Substitutions in a helical minibinder against a DUF2203 family protein

The target was a DUF2203 family protein from Planctomycetota, and the binder was a minibinder of 87 residues.

Target sequence: MNAASPPWAKKKYYTLAEANATLPLLRSILRDVTTLAGELRDRFERLHRLQNAKGGLDSAHQEEVQQLIEEFERGQEKMTEYEHELEKLNVELKDHHTGLIDFRHLKDGKEIYLCWRLGEAVVAHWHDLDAGVAGRQQLTQQIHNG

Starting binder sequence: GMSKEEAEKKAKEKAEYYAEVLVLLVEYKARKLKKEGGLTEEQVEAVIKEFSRLIRAIDLPELEKLSEDLELFEGLFNFVVEEAKSQ

The two are predicted to dock like this:
Amino acid sequence: MNAASPPWAKKKYYTLAEANATLPLLRSILRDVTTLAGELRDRFERLHRLQNAKGGLDSAHQEEVQQLIEEFERGQEKMTEYEHELEKLNVELKDHHTGLIDFRHLKDGKEIYLCWRLGEAVVAHWHDLDAGVAGRQQLTQQIHNG
Amino acid sequence: GMSKEEAEKKAKEKAEYYAEVLVLLVEYKARKLKKEGGLTEEQVEAVIKEFSRLIRAIDLPELEKLSEDLELFEGLFNFVVEEAKSQ
Repeated sequence: MNAASPPWAKKKYYTLAEANATLPLLRSILRDVTTLAGELRDRFERLHRLQNAKGGLDSAHQEEVQQLIEEFERGQEKMTEYEHELEKLNVELKDHHTGLIDFRHLKDGKEIYLCWRLGEAVVAHWHDLDAGVAGRQQLTQQIHNG
Repeated sequence: GMSKEEAEKKAKEKAEYYAEVLVLLVEYKARKLKKEGGLTEEQVEAVIKEFSRLIRAIDLPELEKLSEDLELFEGLFNFVVEEAKSQ
């Protein structure tokens, strides 16, 4: 990837407005992430089934397993590239399958995460740094205009 | 509250912010097309350059519209891609 990053990628914190304005780019990246995550899951399950199959001395069977391993490894490398894109945006990927991300944010001087999942229209949730997604809460009406 | 000068400064900063995001989105999509064999490196650079020129010529309301309307963005993106292929 080239070195052109948005100015906010050099800052520690997103405002709510910055997070919402970044969503068009994040949707594009996270659609690719979630699609690839599903493909990797399918490939892993297929590989597991083939490795448990009887007849492991068959050279054609061994060749298919090797090909699947290589495809899986290439997919993992591709996922690392997507993760790097998100790092450049200073966004933390929390769940590859659902496209769940966190933005660091200051709320009245306190560090929190703004929280967004692929498919949600806007950034409308937050949680404490230690709470994770299980503790996500809706933003108040005043914060939504930020 | 806010002075006219402060309001104009904030609007300019916001417009630059939206423009930067849209350029990064174009770059992301153009590089994906290149990986899929749909564009050469020269065409990727042409797409980014032309889209950047167009984006920096419009004001904040139009930038917000492009950011919010996927079909409008995709239409403009595809138009710029086809122009780059024609050169």

All structures and all effects described here were computed from models and interface scores; none was measured by experiment.

The first variant carried three substitutions in helix 1 of the binder: proline in place of Glu27, phenylalanine in place of Tyr28 and serine in place of Lys35. Together they were predicted to render the binder much less potent at binding the target than the parent, which was kept. In the parent, Tyr28 packed against the target's Leu25, Ser28, Ile29 and Tyr82 and hydrogen-bonded to its Asp32. Lys35 formed a salt bridge with the target's Glu81, while Glu27 made only slight contact with Asn2. The variant gave no pose that could be trusted, so its new contacts are unknown. Proline tends to disrupt helices, which may have contributed, but the three effects cannot be separated.

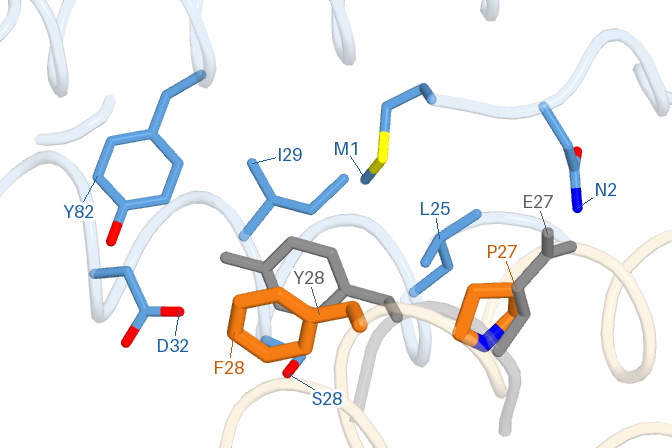
Phenylalanine in place of Tyr28 and proline in place of Glu27, laid onto the earlier design's pose, near target residues Leu25, Ser28, Ile29, Asp32 and Tyr82; the old side chains are gray, the new ones orange and the target's residues blue. Only one of the repeated predictions is pictured each time, with dashes for its possible hydrogen bonds; the text follows the consensus of the predictions, so the two can differ.

The next variant had histidine in place of Val21, also in helix 1. With this substitution, the modelled binder held the target less firmly, and the parent stayed in place. Val21 had packed against the target's Trp8, Ala21 and Thr22; histidine kept only Thr22. The binder also shifted in its pose. Its Tyr17 exchanged Trp8 for Lys11, and its Leu24 lost Pro6. A likely reason is that histidine, larger and more polar than valine, suited this mostly nonpolar patch less well.

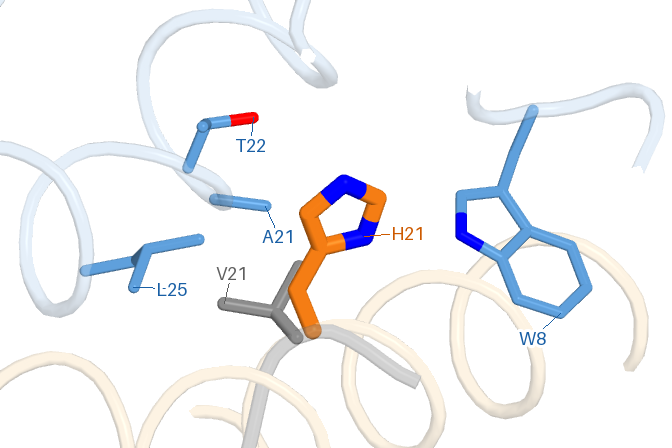
Histidine in place of Val21, near target residues Trp8, Ala21, Thr22 and Leu25.

Another variant tested phenylalanine in place of Tyr28 by itself. Placed in the parent, this single substitution shifted predicted binding strongly and unfavorably, so it was not carried forward. The two side chains are both aromatic and close in size, but phenylalanine lacks the hydroxyl group. Tyr28 could therefore hydrogen-bond to the target's Asp32, and phenylalanine could not. That loss probably mattered, although the model again settled on no reliable pose and the remaining contacts cannot be compared.

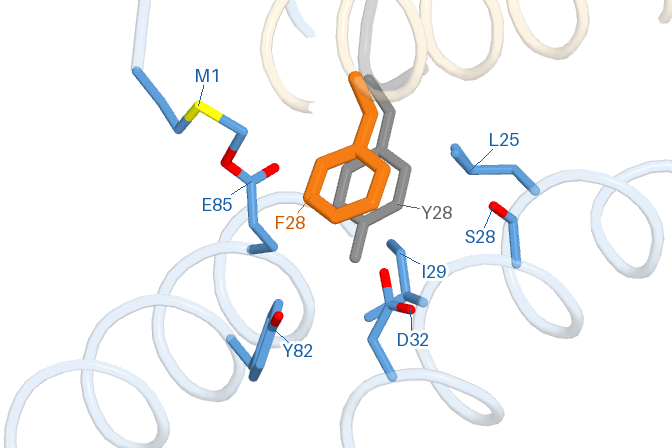
Phenylalanine in place of Tyr28, laid onto the earlier design's pose, near target residues Leu25, Ser28, Ile29, Asp32, Tyr82 and Glu85.

A further variant combined phenylalanine in place of Tyr17, leucine in place of Lys29 and isoleucine in place of Glu68. These three substitutions and the target: favorable, by prediction, and the variant became the new parent. In helix 1, Tyr17 had packed against the target's Trp8, Glu18 and Ala21 and hydrogen-bonded to the backbone of Glu18. Phe17 gave up that bond and Trp8, kept Glu18 and Ala21, and added Thr22. Lys29 had only grazed Ser28, and Leu29 had no steady contact. Position 68, in helix 3, had none before or after. Elsewhere, Glu20 lost Pro7 and Tyr28 lost Leu25. The contacts do not account for the gain, and no one substitution can be given the credit.

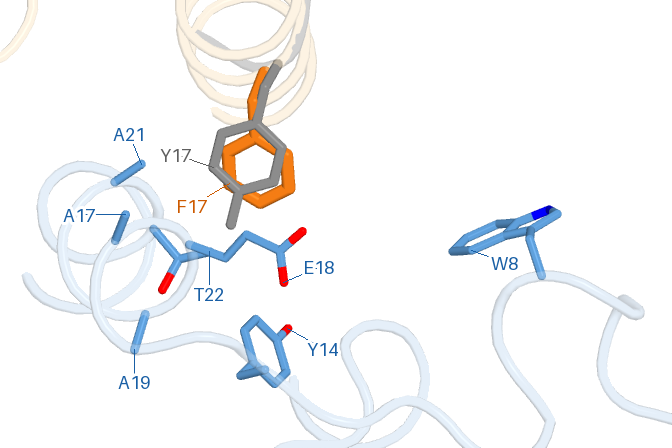
Phenylalanine in place of Tyr17, near target residues Trp8, Tyr14, Glu18, Ala21 and Thr22.

The following variant placed phenylalanine at position 24 of helix 1, in place of Leu24. Against the parent, it was predicted to leave a poorer binder, and the parent was retained. Leu24 packed against the target's Leu25. Phenylalanine kept that contact and also reached Pro6 and Trp8, so a wider set of neighbors did not bring a better prediction. The listed contacts do not explain this; the larger ring may simply have fitted less well.

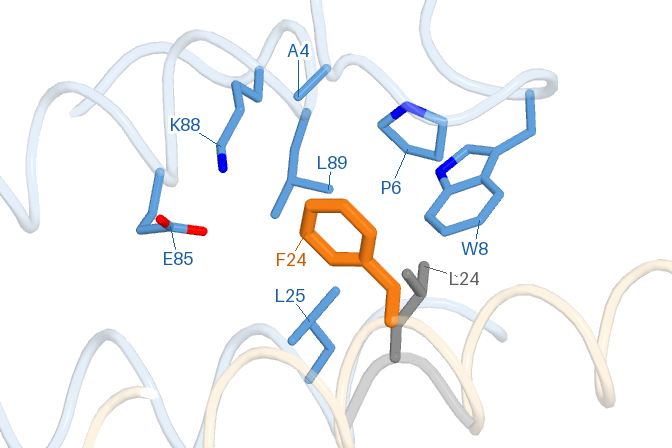
Phenylalanine in place of Leu24, near target residues Pro6, Trp8, Leu25 and Leu89.

Next came leucine in place of Arg31, in helix 1. Summary line: leucine at position 31 and predicted binding to the target. Direction: downward. The parent was unchanged. Arg31 lay close to the target's Lys88, and both are positively charged, so some repulsion might have been expected. Leucine removed that pairing but made no steady contact of its own. The interface contacts do not show why the arginine was preferred.

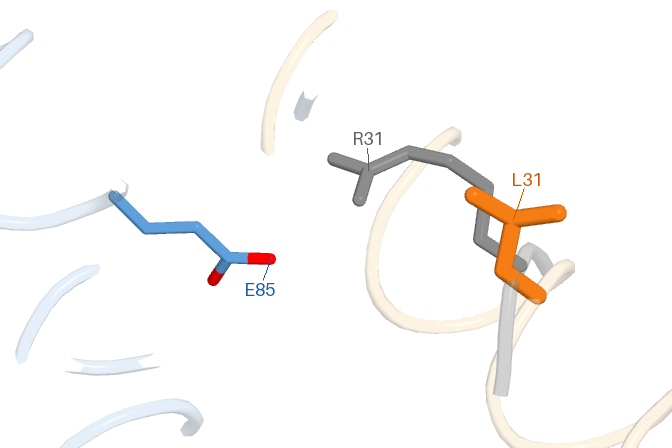
Leucine in place of Arg31, near target residue Glu85.

Another variant changed three residues of helix 1 at once: tryptophan in place of Tyr18, glutamate in place of Tyr28 and glycine in place of Lys35. The combination was predicted to render the binder much less potent at binding the target, and it was set aside. In the parent, Tyr18 packed against the target's Ala21, Tyr28 packed against Ser28, Ile29 and Tyr82 while hydrogen-bonding to Asp32, and Lys35 paired with Glu81. No dependable pose emerged for the variant. Glutamate would bring a negative charge toward the negative Asp32, a plausible source of trouble, but the other two changes may have contributed as well.

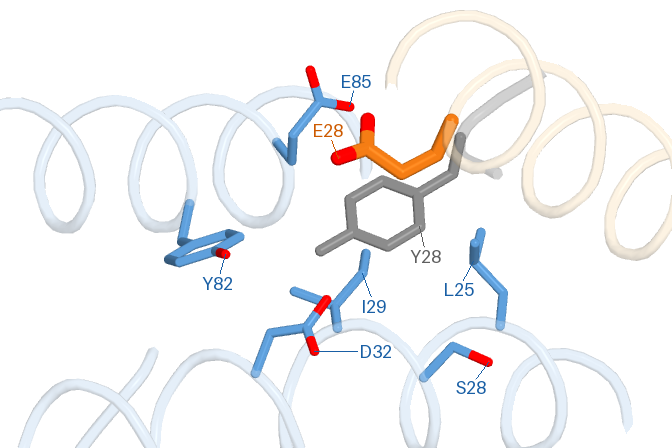
Glutamate in place of Tyr28, laid onto the earlier design's pose, near target residues Leu25, Ser28, Ile29, Asp32, Tyr82 and Glu85.

The variant after that had arginine in place of Tyr28 as its only substitution. With it, the binder was predicted to hold the target more firmly, and it became the new parent. Tyr28 had packed against the target's Ser28, Ile29 and Tyr82 and hydrogen-bonded to Asp32. Arg28 packed against Leu25, Ser28, Ile29 and Glu85, hydrogen-bonded to both the side chain and the backbone of Ser28, and formed salt bridges with Asp32 and Glu85. Elsewhere, Phe17 gained Lys12 and Tyr14 but lost Ala21, Val21 gained Leu25, and Lys35 lost its salt bridge with Glu81. The likeliest reason for the improvement is charge: a positive side chain now faced two negative ones.

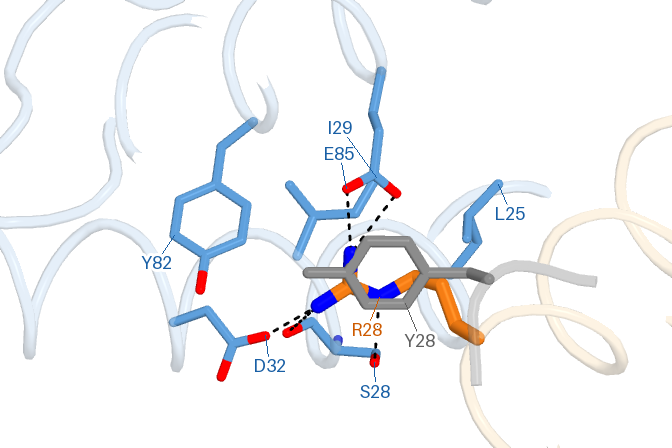
Arginine in place of Tyr28, near target residues Leu25, Ser28, Ile29, Asp32, Tyr82 and Glu85.

In helix 3, one variant had valine in place of Ile68. Placed in the parent, it left predicted binding about where it was, and the parent was kept. Ile68 now packed against the target's Ala21, whereas valine made no steady contact. Valine is also nonpolar but slightly smaller, which may be why it fell short of Ala21. The loss of that one contact appeared to cost little.

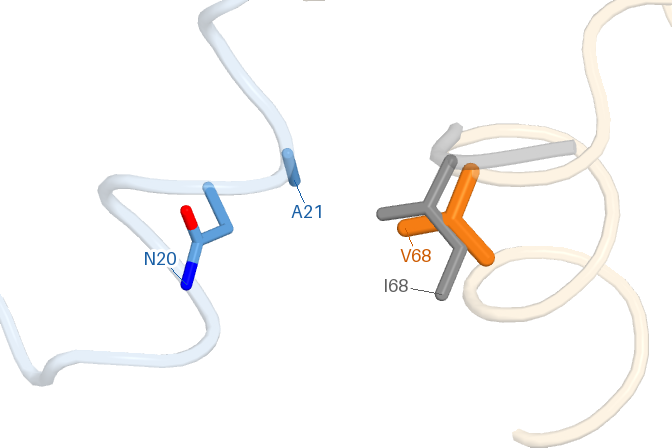
Valine in place of Ile68, near target residues Asn20 and Ala21.

Its neighbor in helix 3 was tested with phenylalanine in place of Ser67. Phenylalanine at position 67 and the target: strongly unfavorable, by prediction. The parent remained as it was. Ser67 packed against the target's Ala21, and phenylalanine touched the same residue, so the contacts themselves do not reveal the problem. Size offers a possible reason, since a large ring replaced a very small side chain where the helix lay against the target.

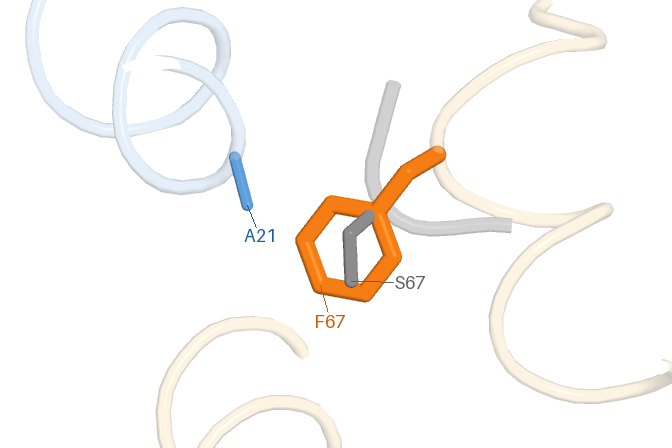
Phenylalanine in place of Ser67, near target residue Ala21.

Position 28 was then examined with isoleucine in place of Arg28. Against the parent, this was predicted to leave a much poorer binder, and it was not adopted. Arg28 had supplied the salt bridges to the target's Asp32 and Glu85 and the hydrogen bonds to Ser28. Isoleucine is uncharged and nonpolar, so it could offer none of these. Losing them probably explains much of the decline, though no trustworthy pose was available to show what replaced them.

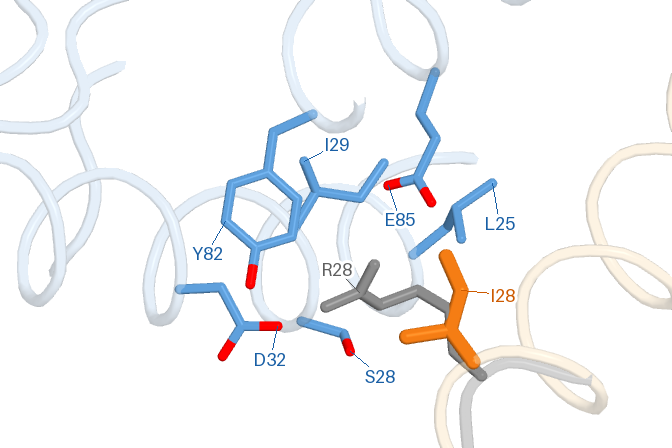
Isoleucine in place of Arg28, near target residues Leu25, Ser28, Ile29, Asp32, Tyr82 and Glu85.

Nearer the start of helix 1, a variant had tyrosine in place of Lys14. Summary line: tyrosine at position 14 and predicted binding to the target. Direction: downward. The parent was retained. Lys14 had brushed only lightly against the target's Glu18; tyrosine touched Glu18 and Thr15, just as lightly. One possible reason is that the exchange removed a positive charge close to a negative residue, but such slight contacts are thin evidence.

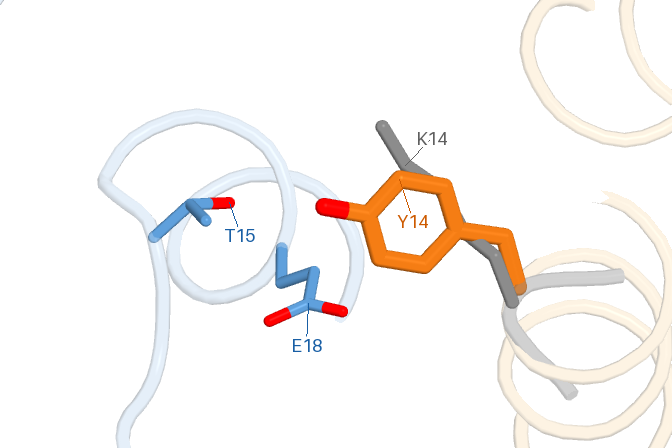
Tyrosine in place of Lys14, near target residues Thr15 and Glu18.

Another helix 1 variant had isoleucine in place of Leu25. It was predicted to render the binder much less potent at binding the target, and the parent stayed. The binder's Leu25 had packed against the target's Pro24 and Leu25; isoleucine kept Leu25 but lost Pro24. The binder's Val21 also lost the target's Leu25, and its Ser67 lost Ala21. Both side chains are nonpolar and similar in size, so the difference probably lay in their shape, isoleucine being branched closer to the backbone.

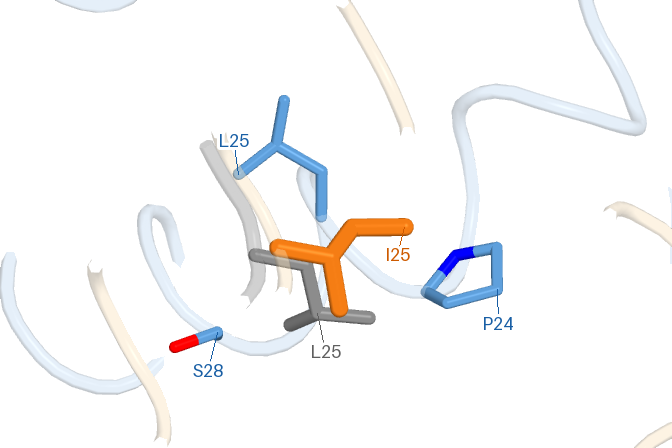
Isoleucine in place of the binder's Leu25, near target residues Pro24, Leu25 and Ser28.

Position 67 was revisited with tyrosine in place of Ser67. With tyrosine there, the modelled binder held the target less firmly, and the substitution was not kept. Tyrosine packed against the target's Ala21, as serine had, and added Pro24. The extra contact did not bring a better prediction. As with phenylalanine at this position, the bulk of the ring is a reasonable suspect.

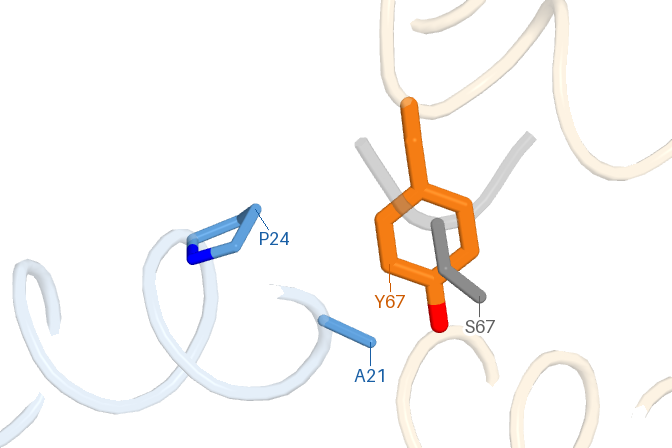
Tyrosine in place of Ser67, near target residues Ala21 and Pro24.

A further variant had asparagine in place of Arg28. Placed in the parent, it shifted predicted binding unfavorably, and the parent was kept. Asparagine retained a hydrogen bond to the target's Ser28 but lost the packing and both salt bridges. The binder's Lys32 gained hydrogen bonds to the side chain and backbone of Ser28, which did not make up the difference. Asparagine is polar but shorter and uncharged, so it could not replace the ionic pairing with Asp32 and Glu85.

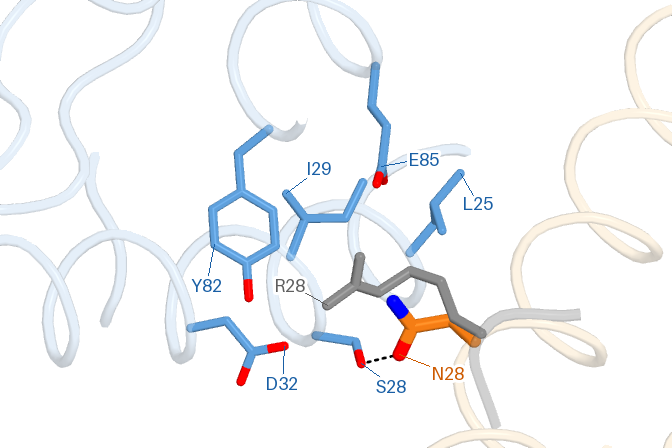
Asparagine in place of Arg28, near target residues Leu25, Ser28, Ile29, Asp32, Tyr82 and Glu85.

Position 17 was tested with glutamate in place of Phe17. Glutamate at position 17 and the target: unfavorable, by prediction, and the parent was unchanged. Phe17 had packed against the target's Lys12, Tyr14, Glu18 and Thr22. Glutamate packed against Trp8 instead and lay close to Glu18, which carries the same negative charge. The pose shifted: Glu20 gained Pro7 and Val21 gained Trp8 and Ala21, while Val21 lost Leu25, Arg28 lost its packing on Ser28 and Ser67 lost Ala21. Repulsion from Glu18 was a likely part of the cause.

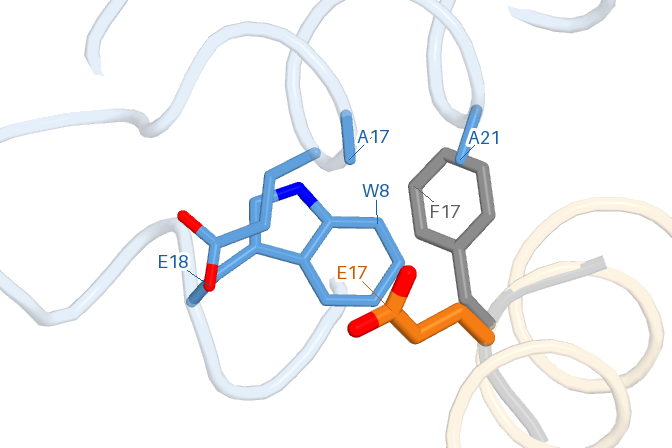
Glutamate in place of Phe17, with the old binder laid onto the new pose, near target residues Trp8, Glu18 and Ala21.

The best design of the series carried phenylalanine in place of Tyr17, arginine in place of Tyr28, leucine in place of Lys29 and isoleucine in place of Glu68. It was predicted to bind far better than the starting design.

Best binder sequence: GMSKEEAEKKAKEKAEFYAEVLVLLVERLARKLKKEGGLTEEQVEAVIKEFSRLIRAIDLPELEKLSIDLELFEGLFNFVVEEAKSQ

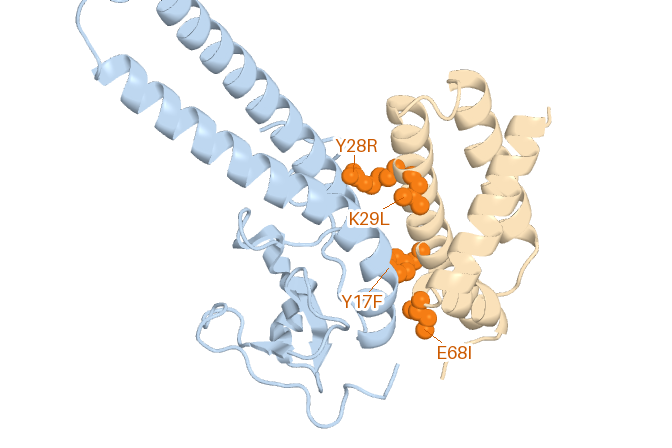
The whole complex of the best design, with the target in pale blue, the binder in pale orange and the side chains that differ from the start as orange spheres.

For this target, the predictions favored a binder that presents one face of helix 1, with lighter support from helix 3. Position 28 carried the clearest lesson. It favored a long, positively charged side chain that could pair with the target's Asp32 and Glu85. Tyrosine served less well, asparagine was also poorer than arginine, and the nonpolar phenylalanine and isoleucine each fared much worse than the parent they were tested in. Glutamate appeared there only alongside other changes, so its own effect remains uncertain.

Around that charge, the predictions favored nonpolar side chains of particular shapes. Valine at position 21 was preferred to histidine, and leucine at positions 24 and 25 to phenylalanine and isoleucine respectively. Phenylalanine at position 17 was preferred to glutamate, which brought a negative charge near the target's Glu18; its advantage over tyrosine was never isolated. In helix 3, position 67 favored the small serine over large aromatic rings, while position 68 accepted isoleucine or valine about equally. Arginine at position 31 and lysine at position 14 were also worth keeping, for reasons the contacts leave unclear. The things to avoid were therefore loss of the positive charge at position 28, bulk at position 67, and the assumption that added contacts must improve predicted binding.